The binder covers a largely hydrophobic patch on a bacterial Trm112 family protein, where the N-terminal helix meets neighbouring strands and loops, with charged residues scattered among the nonpolar ones.

Target sequence: MDKRLLDILCCPVSKMPLRPLGKRELDALNDAIGAGKVDTVAGAAVHERVGEGLITTDHKVIYRVEDGIPVMLPEEGIGTTQLTGFPAG

Starting nanobody (VHH): QVQLQESGGGLVQAGGSLRLSCAASGSTSSFIVMGWYRQAPGKEREFVAAISYSGITDYRDSVKGRFTISRDNAKNTVYLQMNSLKPEDTAVYYCAALRIRAGEFYEYWGQGTQVTVSS

Modelled complex:
């Protein structure tokens, strides 16, 4: 796969490349959501479990994917520092 | 089954324009990225342009300012407007699309459409 197609997938804030969340990362995110411990960057609480997501390659910010469409708005990012036990990558 | 179908290729004189289209079928979900690659005889396939679902674009340096990529998300269709065409733009142009499923990227390719730019 040519890297240029993938390189367009970047964080709208930091421009860091994005990759899909792995299973362990999704589980950690959803555990934290279930505990009521997850807010977006804008401070909105995240209540619903996440089925798919993208994460920056530095593992700092998650963007949710809904029905195959990533929510690529800066305010919708989910910082990983709030996630207890989140895999270091 | 996801299928990508290109159209709009043909023969054009240098300085002319063509508009390529690529329609995706067989998918109920959107593609996070769609784009165009090209391959001239005896050369490796090369990147031309890409566009994300949200409209962020990237271009090969040699086509910037001459080519414009756009997409219609409702139709799962990507377009490439090619202006100021040069003989070196002659190639088979391939549509490509990317989606996320089950934590993985899936890549799809069209069959290609010939673009020939005569001097």
């Amino acid at each position: 796969m040519d890297k240029r197609l993938l390189d367009i997938l970047c964080c709208p804030v930091s421009k860091m490349p994005l990759r899909p969340l792995g299973k362990r990362e999704l589980d950690a995110l959803n555990d934290a959501i279930g505990a009521g411990k997850v807010d977006t960057v804008a401070g909105a609480a995240v209540h619903e479990r996440v089925g798919e997501g993208l994460i920056t390659t530095d593992h700092k910010v998650i963007y949710r994917v809904e029905d195959g469409i990533p929510v690529m708005l800066p305010e919708e990012g989910i910082g990983t520092t709030q996630l207890t036990g989140f895999p270091a990558g | 089954q996801v299928q990508l179908q290109e159209s709009g290729g043909g023969l054009v004189q240098a300085g002319g324009s063509l508009r390529l289209s690529c329609a995706a079928s067989g998918s109920t979900s959107s593609f996070i990225v769609m784009g165009w690659y090209r391959q001239a005889p005896g050369k490796e396939r090369e990147f031309v342009a890409a566009i994300s679902y949200s409209g962020i674009t990237d271009y090969r340096d040699s086509v910037k300012g001459r080519f414009t990529i756009s997409r219609d998300n409702a139709k799962n269709t990507v377009y490439l407007q090619m202006n100021s065409l040069k003989p070196e733009d002659t190639a088979v142009y391939y549509c490509a699309a990317l989606r996320i499923r089950a934590g993985e990227f899936y890549e799809y390719w069209g069959q290609g459409t010939q673009v020939t730019v005569s001097s």

Residues are numbered sequentially along each chain, without an antibody scheme. All structures and binding outcomes here come from computation, not measurement. Each variant is built on and compared with the reference, the best design so far.

The first variant combines Y53F in CDR2 with A96I, I100L and A102G in CDR3. Tyr53 rests on target Ile69, Ala96 grazes target Leu5, Ile100 meets target Leu54 and Val65, and the Ala102 backbone hydrogen-bonds to target Glu52. Predicted affinity increases, making this the reference. Ile96 now sits firmly against Leu5, and Leu100 adds target Pro20. Fuller hydrophobic packing may be responsible, though no single change can take the credit.

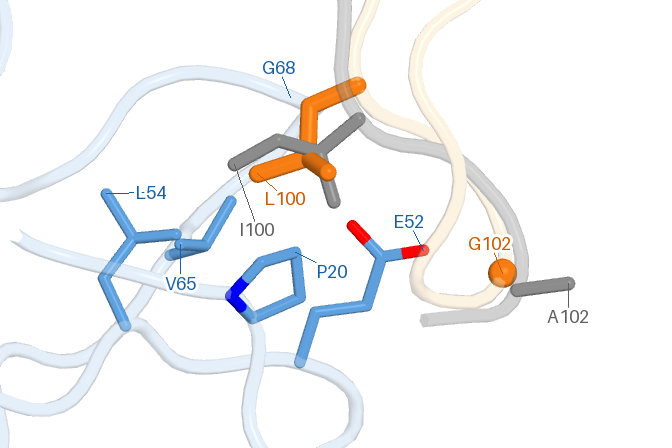
I100L and A102G near target Pro20, Glu52, Leu54 and Val65, with old side chains gray, new ones orange and target residues blue. In every panel, a dashed line is a polar contact in that particular model; the description keeps to bonds found in a majority of the models.

Next come R99Q and G103Y in CDR3. Arg99 has no lasting target contact, and Gly103 only brushes target Pro20 and Glu52. The pair is predicted to be beneficial and is carried forward. Tyr103 lies against target Gly22 and Lys23, while Gln99 remains uninvolved, so the ring's extra coverage is the likelier cause. A backbone hydrogen bond also forms between binder Ser30 and target Asp67.

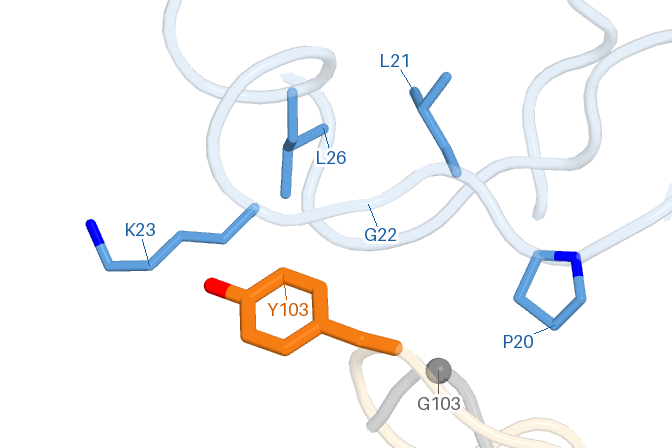
G103Y beside target Pro20, Gly22, Lys23 and Leu26.

I56Q and E104V alter a CDR2 isoleucine resting on target Ile8 and a CDR3 glutamate skimming target Pro20. This variant is predicted to bind worse. Gln56 hardly reaches Ile8, and Val104 adds no packing, which suggests an uncompensated loss of hydrophobic contact.

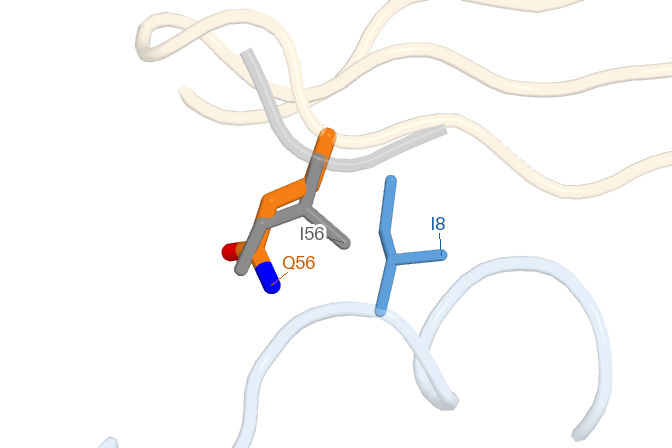
I56Q next to target Ile8.

I51V, G102S, Y103W and E107R are tried together. Ile51 grazes target Ile8, Gly102 makes the backbone bond to target Glu52, Tyr103 covers target Gly22 and Lys23, and Glu107 leans on target Met1. Predicted binding is reduced. Ser102 and Trp103 preserve their predecessors' contacts, but Arg107 only brushes Met1, and binder Asp58 leaves Ile8. These losses may contribute, although the four changes cannot be separated.

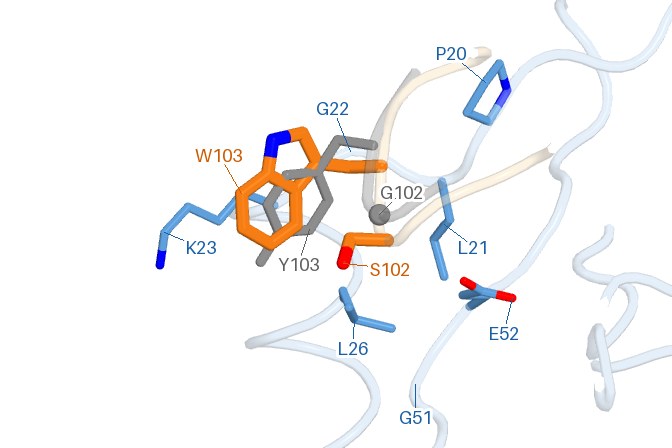
Y103W and G102S with target Gly22, Lys23, Leu26 and Glu52.

In CDR2, A50F and I56W replace an alanine lightly touching target Leu5 and Ile8 and the isoleucine resting on that same Ile8. Together they are expected to reduce affinity. Phe50 gains target Asp2, Arg4 and Leu5, yet binder Ser52 and Asp58 lose Ile8, and binder Tyr59 loses its backbone bond to Arg4. The two large rings probably disturb how CDR2 sits on the helix.

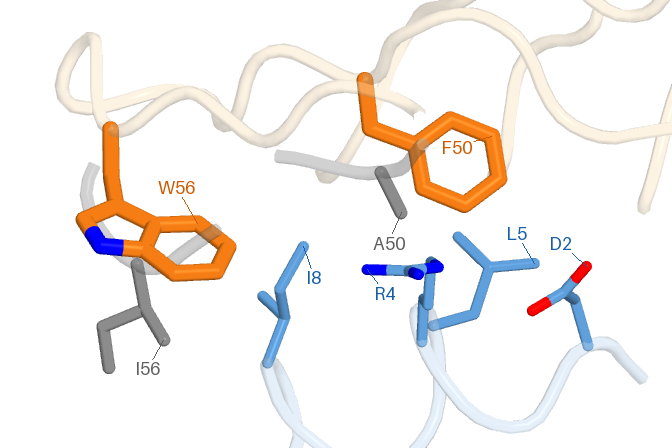
A50F and I56W with target Asp2, Arg4, Leu5 and Ile8.

D58R and Y59N both involve target Arg4, which forms a salt bridge with binder Asp58 and a hydrogen bond with the binder's Tyr59 backbone. Predicted binding is essentially unchanged, and the reference stays. Both interactions disappear, and binder Arg60 lies close to the like-charged Arg4, but Arg58 packs against target Arg4 and Ile8. That packing may compensate, or the polar contacts may be worth little in competition with water.

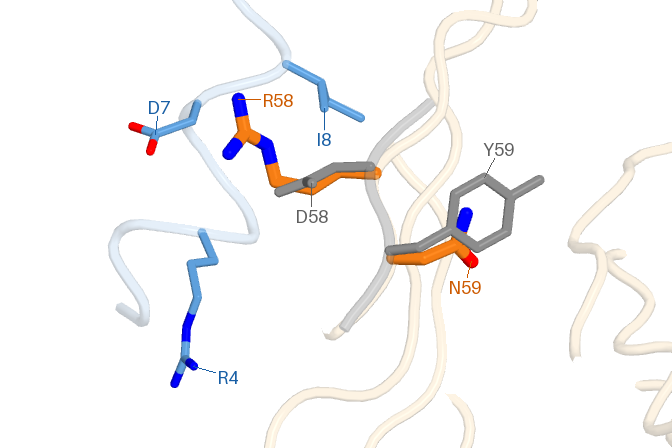
D58R and Y59N near target Arg4, Asp7 and Ile8.

With F53I and R101L, the outgoing residues are Phe53, which lies on target Ile69, and Arg101, which just reaches target Glu52. The combination is predicted to be neutral and is not kept. Ile53 contacts target Ile69 and Pro70, Leu101 stays marginal, and binder Ser30 loses its backbone bond. In this setting an aliphatic side chain seems an adequate substitute for the ring.

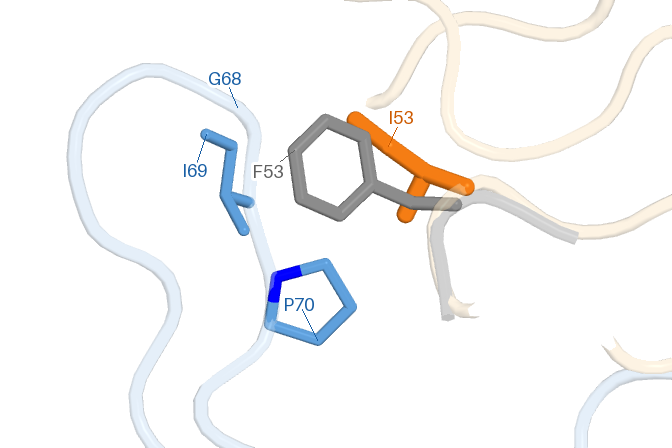
F53I beside target Gly68, Ile69 and Pro70.

G102D and F105L return to CDR3, where Gly102 bonds to target Glu52 and Phe105 nestles among target Leu6, Leu9, Pro20 and Leu54. Predicted affinity decreases. Asp102 keeps the backbone bond, but Leu105 retains only Pro20. Leucine appears too small to span this hydrophobic cluster, and placing an aspartate near Glu52 may add repulsion.

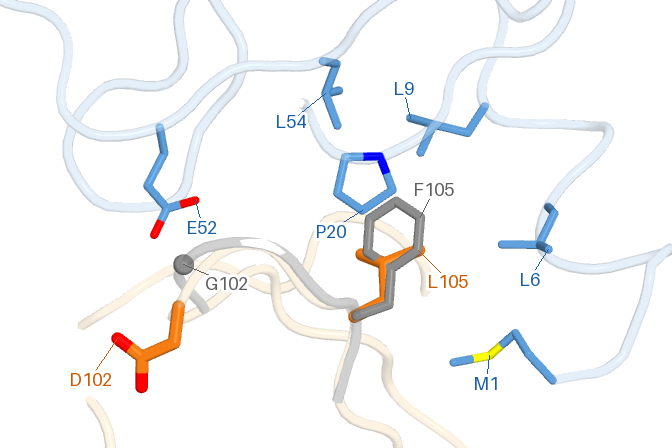
F105L and G102D with target Leu6, Leu9, Pro20, Glu52 and Leu54.

The next variant pairs I32W, at a CDR1 residue seated on target Leu9 and Pro70, with G102Y, at the glycine bonded to target Glu52. It is predicted to bind far worse. The complex cannot be modelled reliably, so there are no new contacts to interpret. Crowding by either ring is plausible but remains a guess.

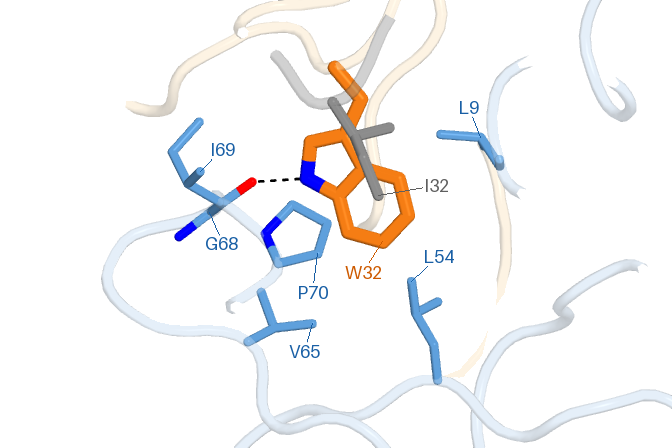
I32W with target Leu9, Leu54, Val65 and Pro70.

S30R and E107L follow. Ser30 in CDR1 touches target Ile69 and bonds to the target's Asp67 backbone, while Glu107 contacts target Met1. Predicted affinity stays about level, so the reference is retained. Arg30 keeps Ile69 without the hydrogen bond, and Leu107 moves onto target Leu5. The losses and the new packing may roughly cancel.

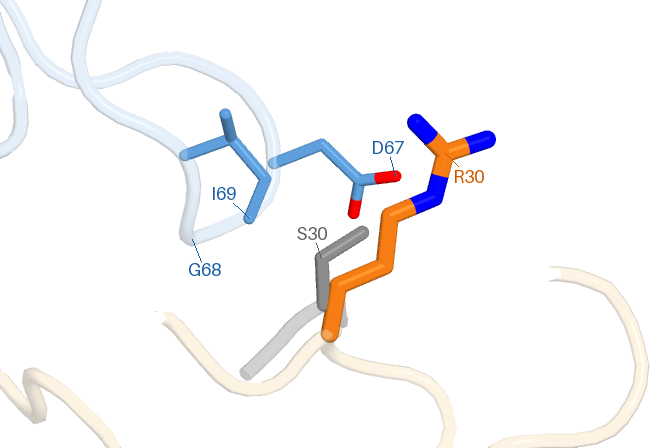
S30R next to target Asp67, Gly68 and Ile69.

F53M and Y103W exchange the ring on target Ile69 and the ring on target Gly22 and Lys23. The pair is predicted to be deleterious. Both replacements keep those partners, and only binder Ser30's backbone bond is lost. Since neutral variants lost it too, the contacts do not explain this result.

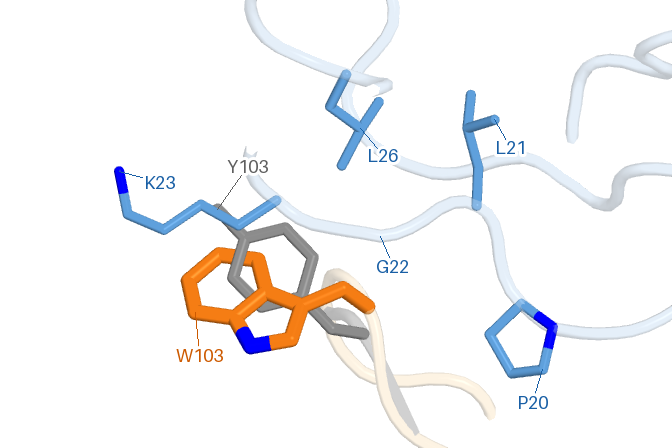
Y103W beside target Pro20, Gly22, Lys23 and Leu26.

S52N and S54A change two CDR2 serines: Ser52 lies against target Ile8, and Ser54 has no consistent partner. Predicted binding is improved, and this variant becomes the reference. Asn52 keeps the packing and adds a hydrogen bond to the Ile8 backbone, while Ala54 stays clear of the target. Between them, binder Phe53 now settles on target Leu9, Pro70 and Met72. The longer amide side chain may anchor the loop and so reposition the ring, although Ala54 could also influence the loop's shape.

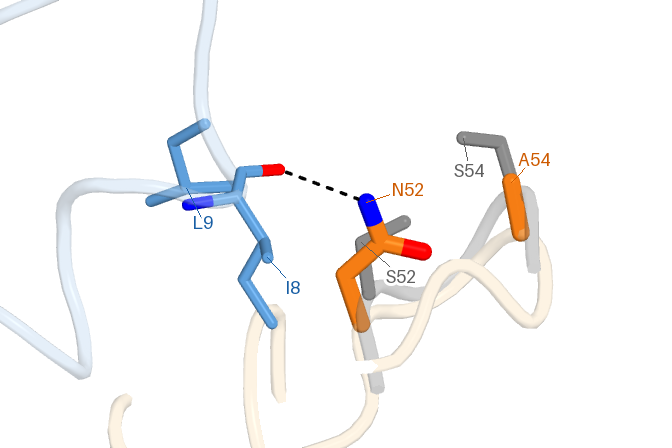
S52N and S54A near target Ile8 and Leu9.

On this background come E104D and F105L. Glu104 skims target Pro20, and Phe105 still spans target Leu6, Leu9, Pro20 and Leu54. These changes are expected to reduce affinity. Asp104 remains peripheral, while Leu105 gives up all three leucines, again pointing to the missing ring.

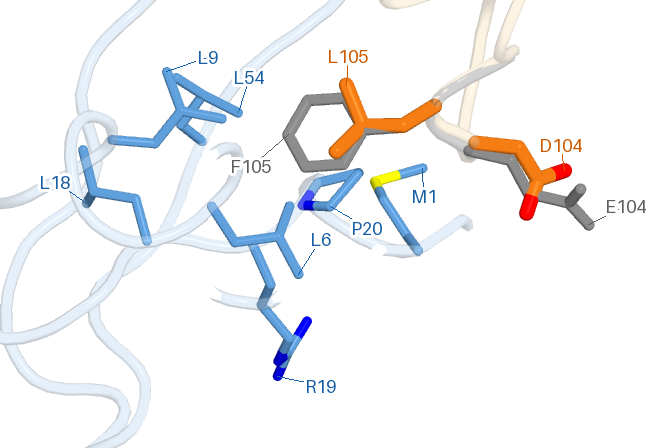
F105L and E104D with target Leu6, Leu9, Pro20 and Leu54.

S30D, F53Y, G102D and F105L involve all three CDRs. On the target side, Asp67 and Ile69 meet binder Ser30; Leu9, Pro70 and Met72 meet binder Phe53; Glu52 bonds to binder Gly102; and the leucine cluster holds binder Phe105. Predicted affinity decreases sharply. Asp30 lacks the backbone bond, Tyr53 shifts to Ile69, and Leu105 holds only target Pro20. Weakening two hydrophobic contact points is probably costly, and both new aspartates lie near acidic target residues.

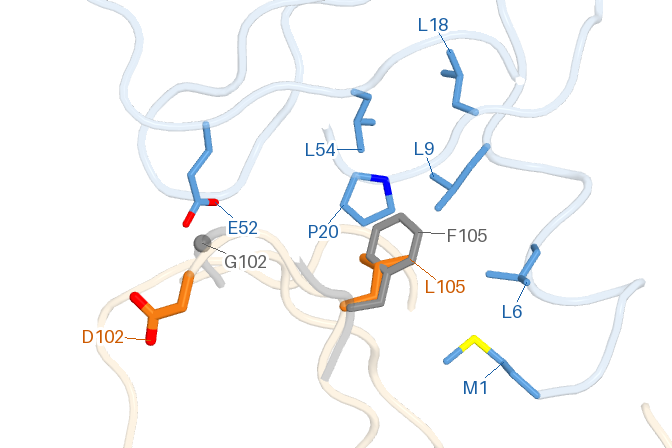
F105L and G102D near target Leu6, Leu9, Pro20, Glu52 and Leu54.

Another variant combines E104D, at the light contact with target Pro20, and F105H, at the ring in the target's leucine cluster. Predicted binding is greatly reduced. Asp104 has no lasting contact, and His105 merely grazes target Leu6 and Pro20. Aromaticity alone seems insufficient, as the smaller, more polar imidazole is a poor match for leucines.

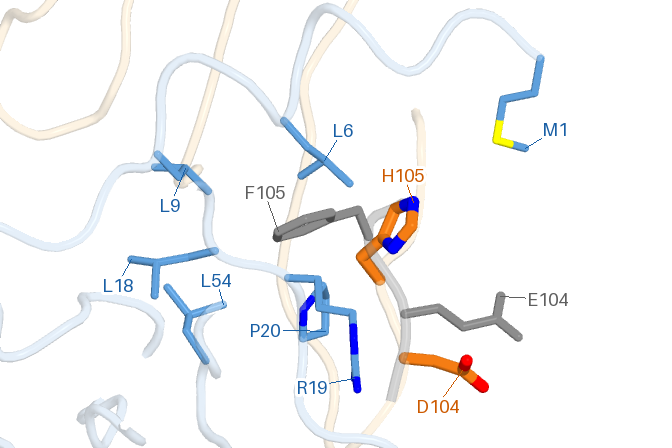
F105H and E104D with target Leu6, Leu9, Pro20 and Leu54.

S30R and F105L replace the serine on target Asp67 and Ile69 and the phenylalanine among the target's leucines. The combination is predicted to be strongly deleterious. Arg30 loses the backbone bond, Leu105 reaches only target Met1 and Pro20, and binder Ile56 slips off target Ile8. S30R was tolerated in an earlier pairing, so suspicion falls mainly on F105L, though it is never tested alone.

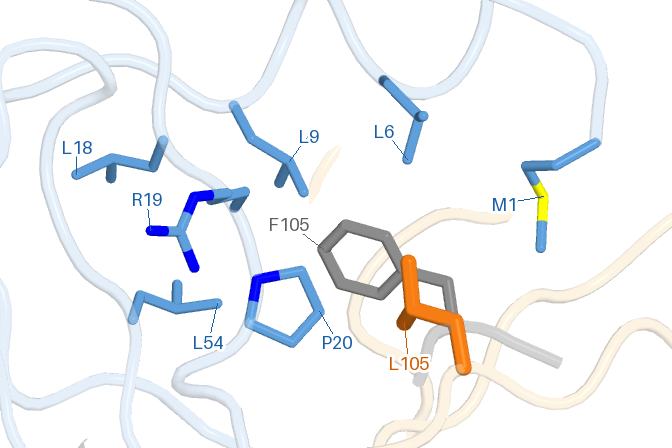
F105L with target Met1, Leu6, Leu9, Pro20 and Leu54.

The best design overall is therefore the one that introduces S52N and S54A, and it also carries Y53F, A96I, R99Q, I100L, A102G and G103Y. It is predicted to bind far better than the starting nanobody, with moderate confidence in the modelled interface.

Final sequence: QVQLQESGGGLVQAGGSLRLSCAASGSTSSFIVMGWYRQAPGKEREFVAAINFAGITDYRDSVKGRFTISRDNAKNTVYLQMNSLKPEDTAVYYCIALQLRGYEFYEYWGQGTQVTVSS

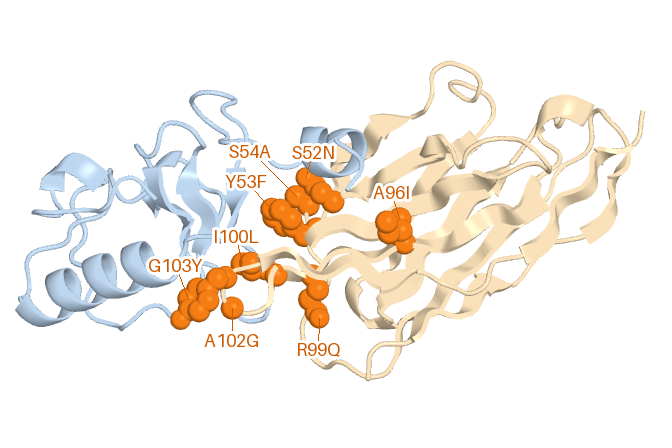
The final complex, with the target pale blue, the binder pale orange and side chains that differ from the start as orange spheres.

Against this target, the predictions favor well-fitted hydrophobic side chains supported by hydrogen bonds involving the backbone. The clearest preference is for phenylalanine at binder position 105, spanning target Leu6, Leu9, Pro20 and Leu54, since every variant with leucine or histidine there is predicted to bind worse. Around it, the favored CDR3 places Ile96 on target Leu5, Leu100 on target Pro20 and Val65, the Gly102 backbone by target Glu52, and Tyr103 over target Gly22, Lys23 and Leu26. In CDR2, Asn52 bonds to the backbone of target Ile8 and the aliphatic Ile56 packs against that residue, while Phe53 joins CDR1's Ile32 on target Leu9 and Pro70.

Binder positions 30, 58, 59, 101 and 107 appear more forgiving, even at the cost of a salt bridge. With the caveat that changes always come in groups, the predictions argue against paired large rings at binder positions 50 and 56 or 32 and 102, glutamine at 56, tryptophan at 103 and, above all, a smaller or more polar side chain at 105.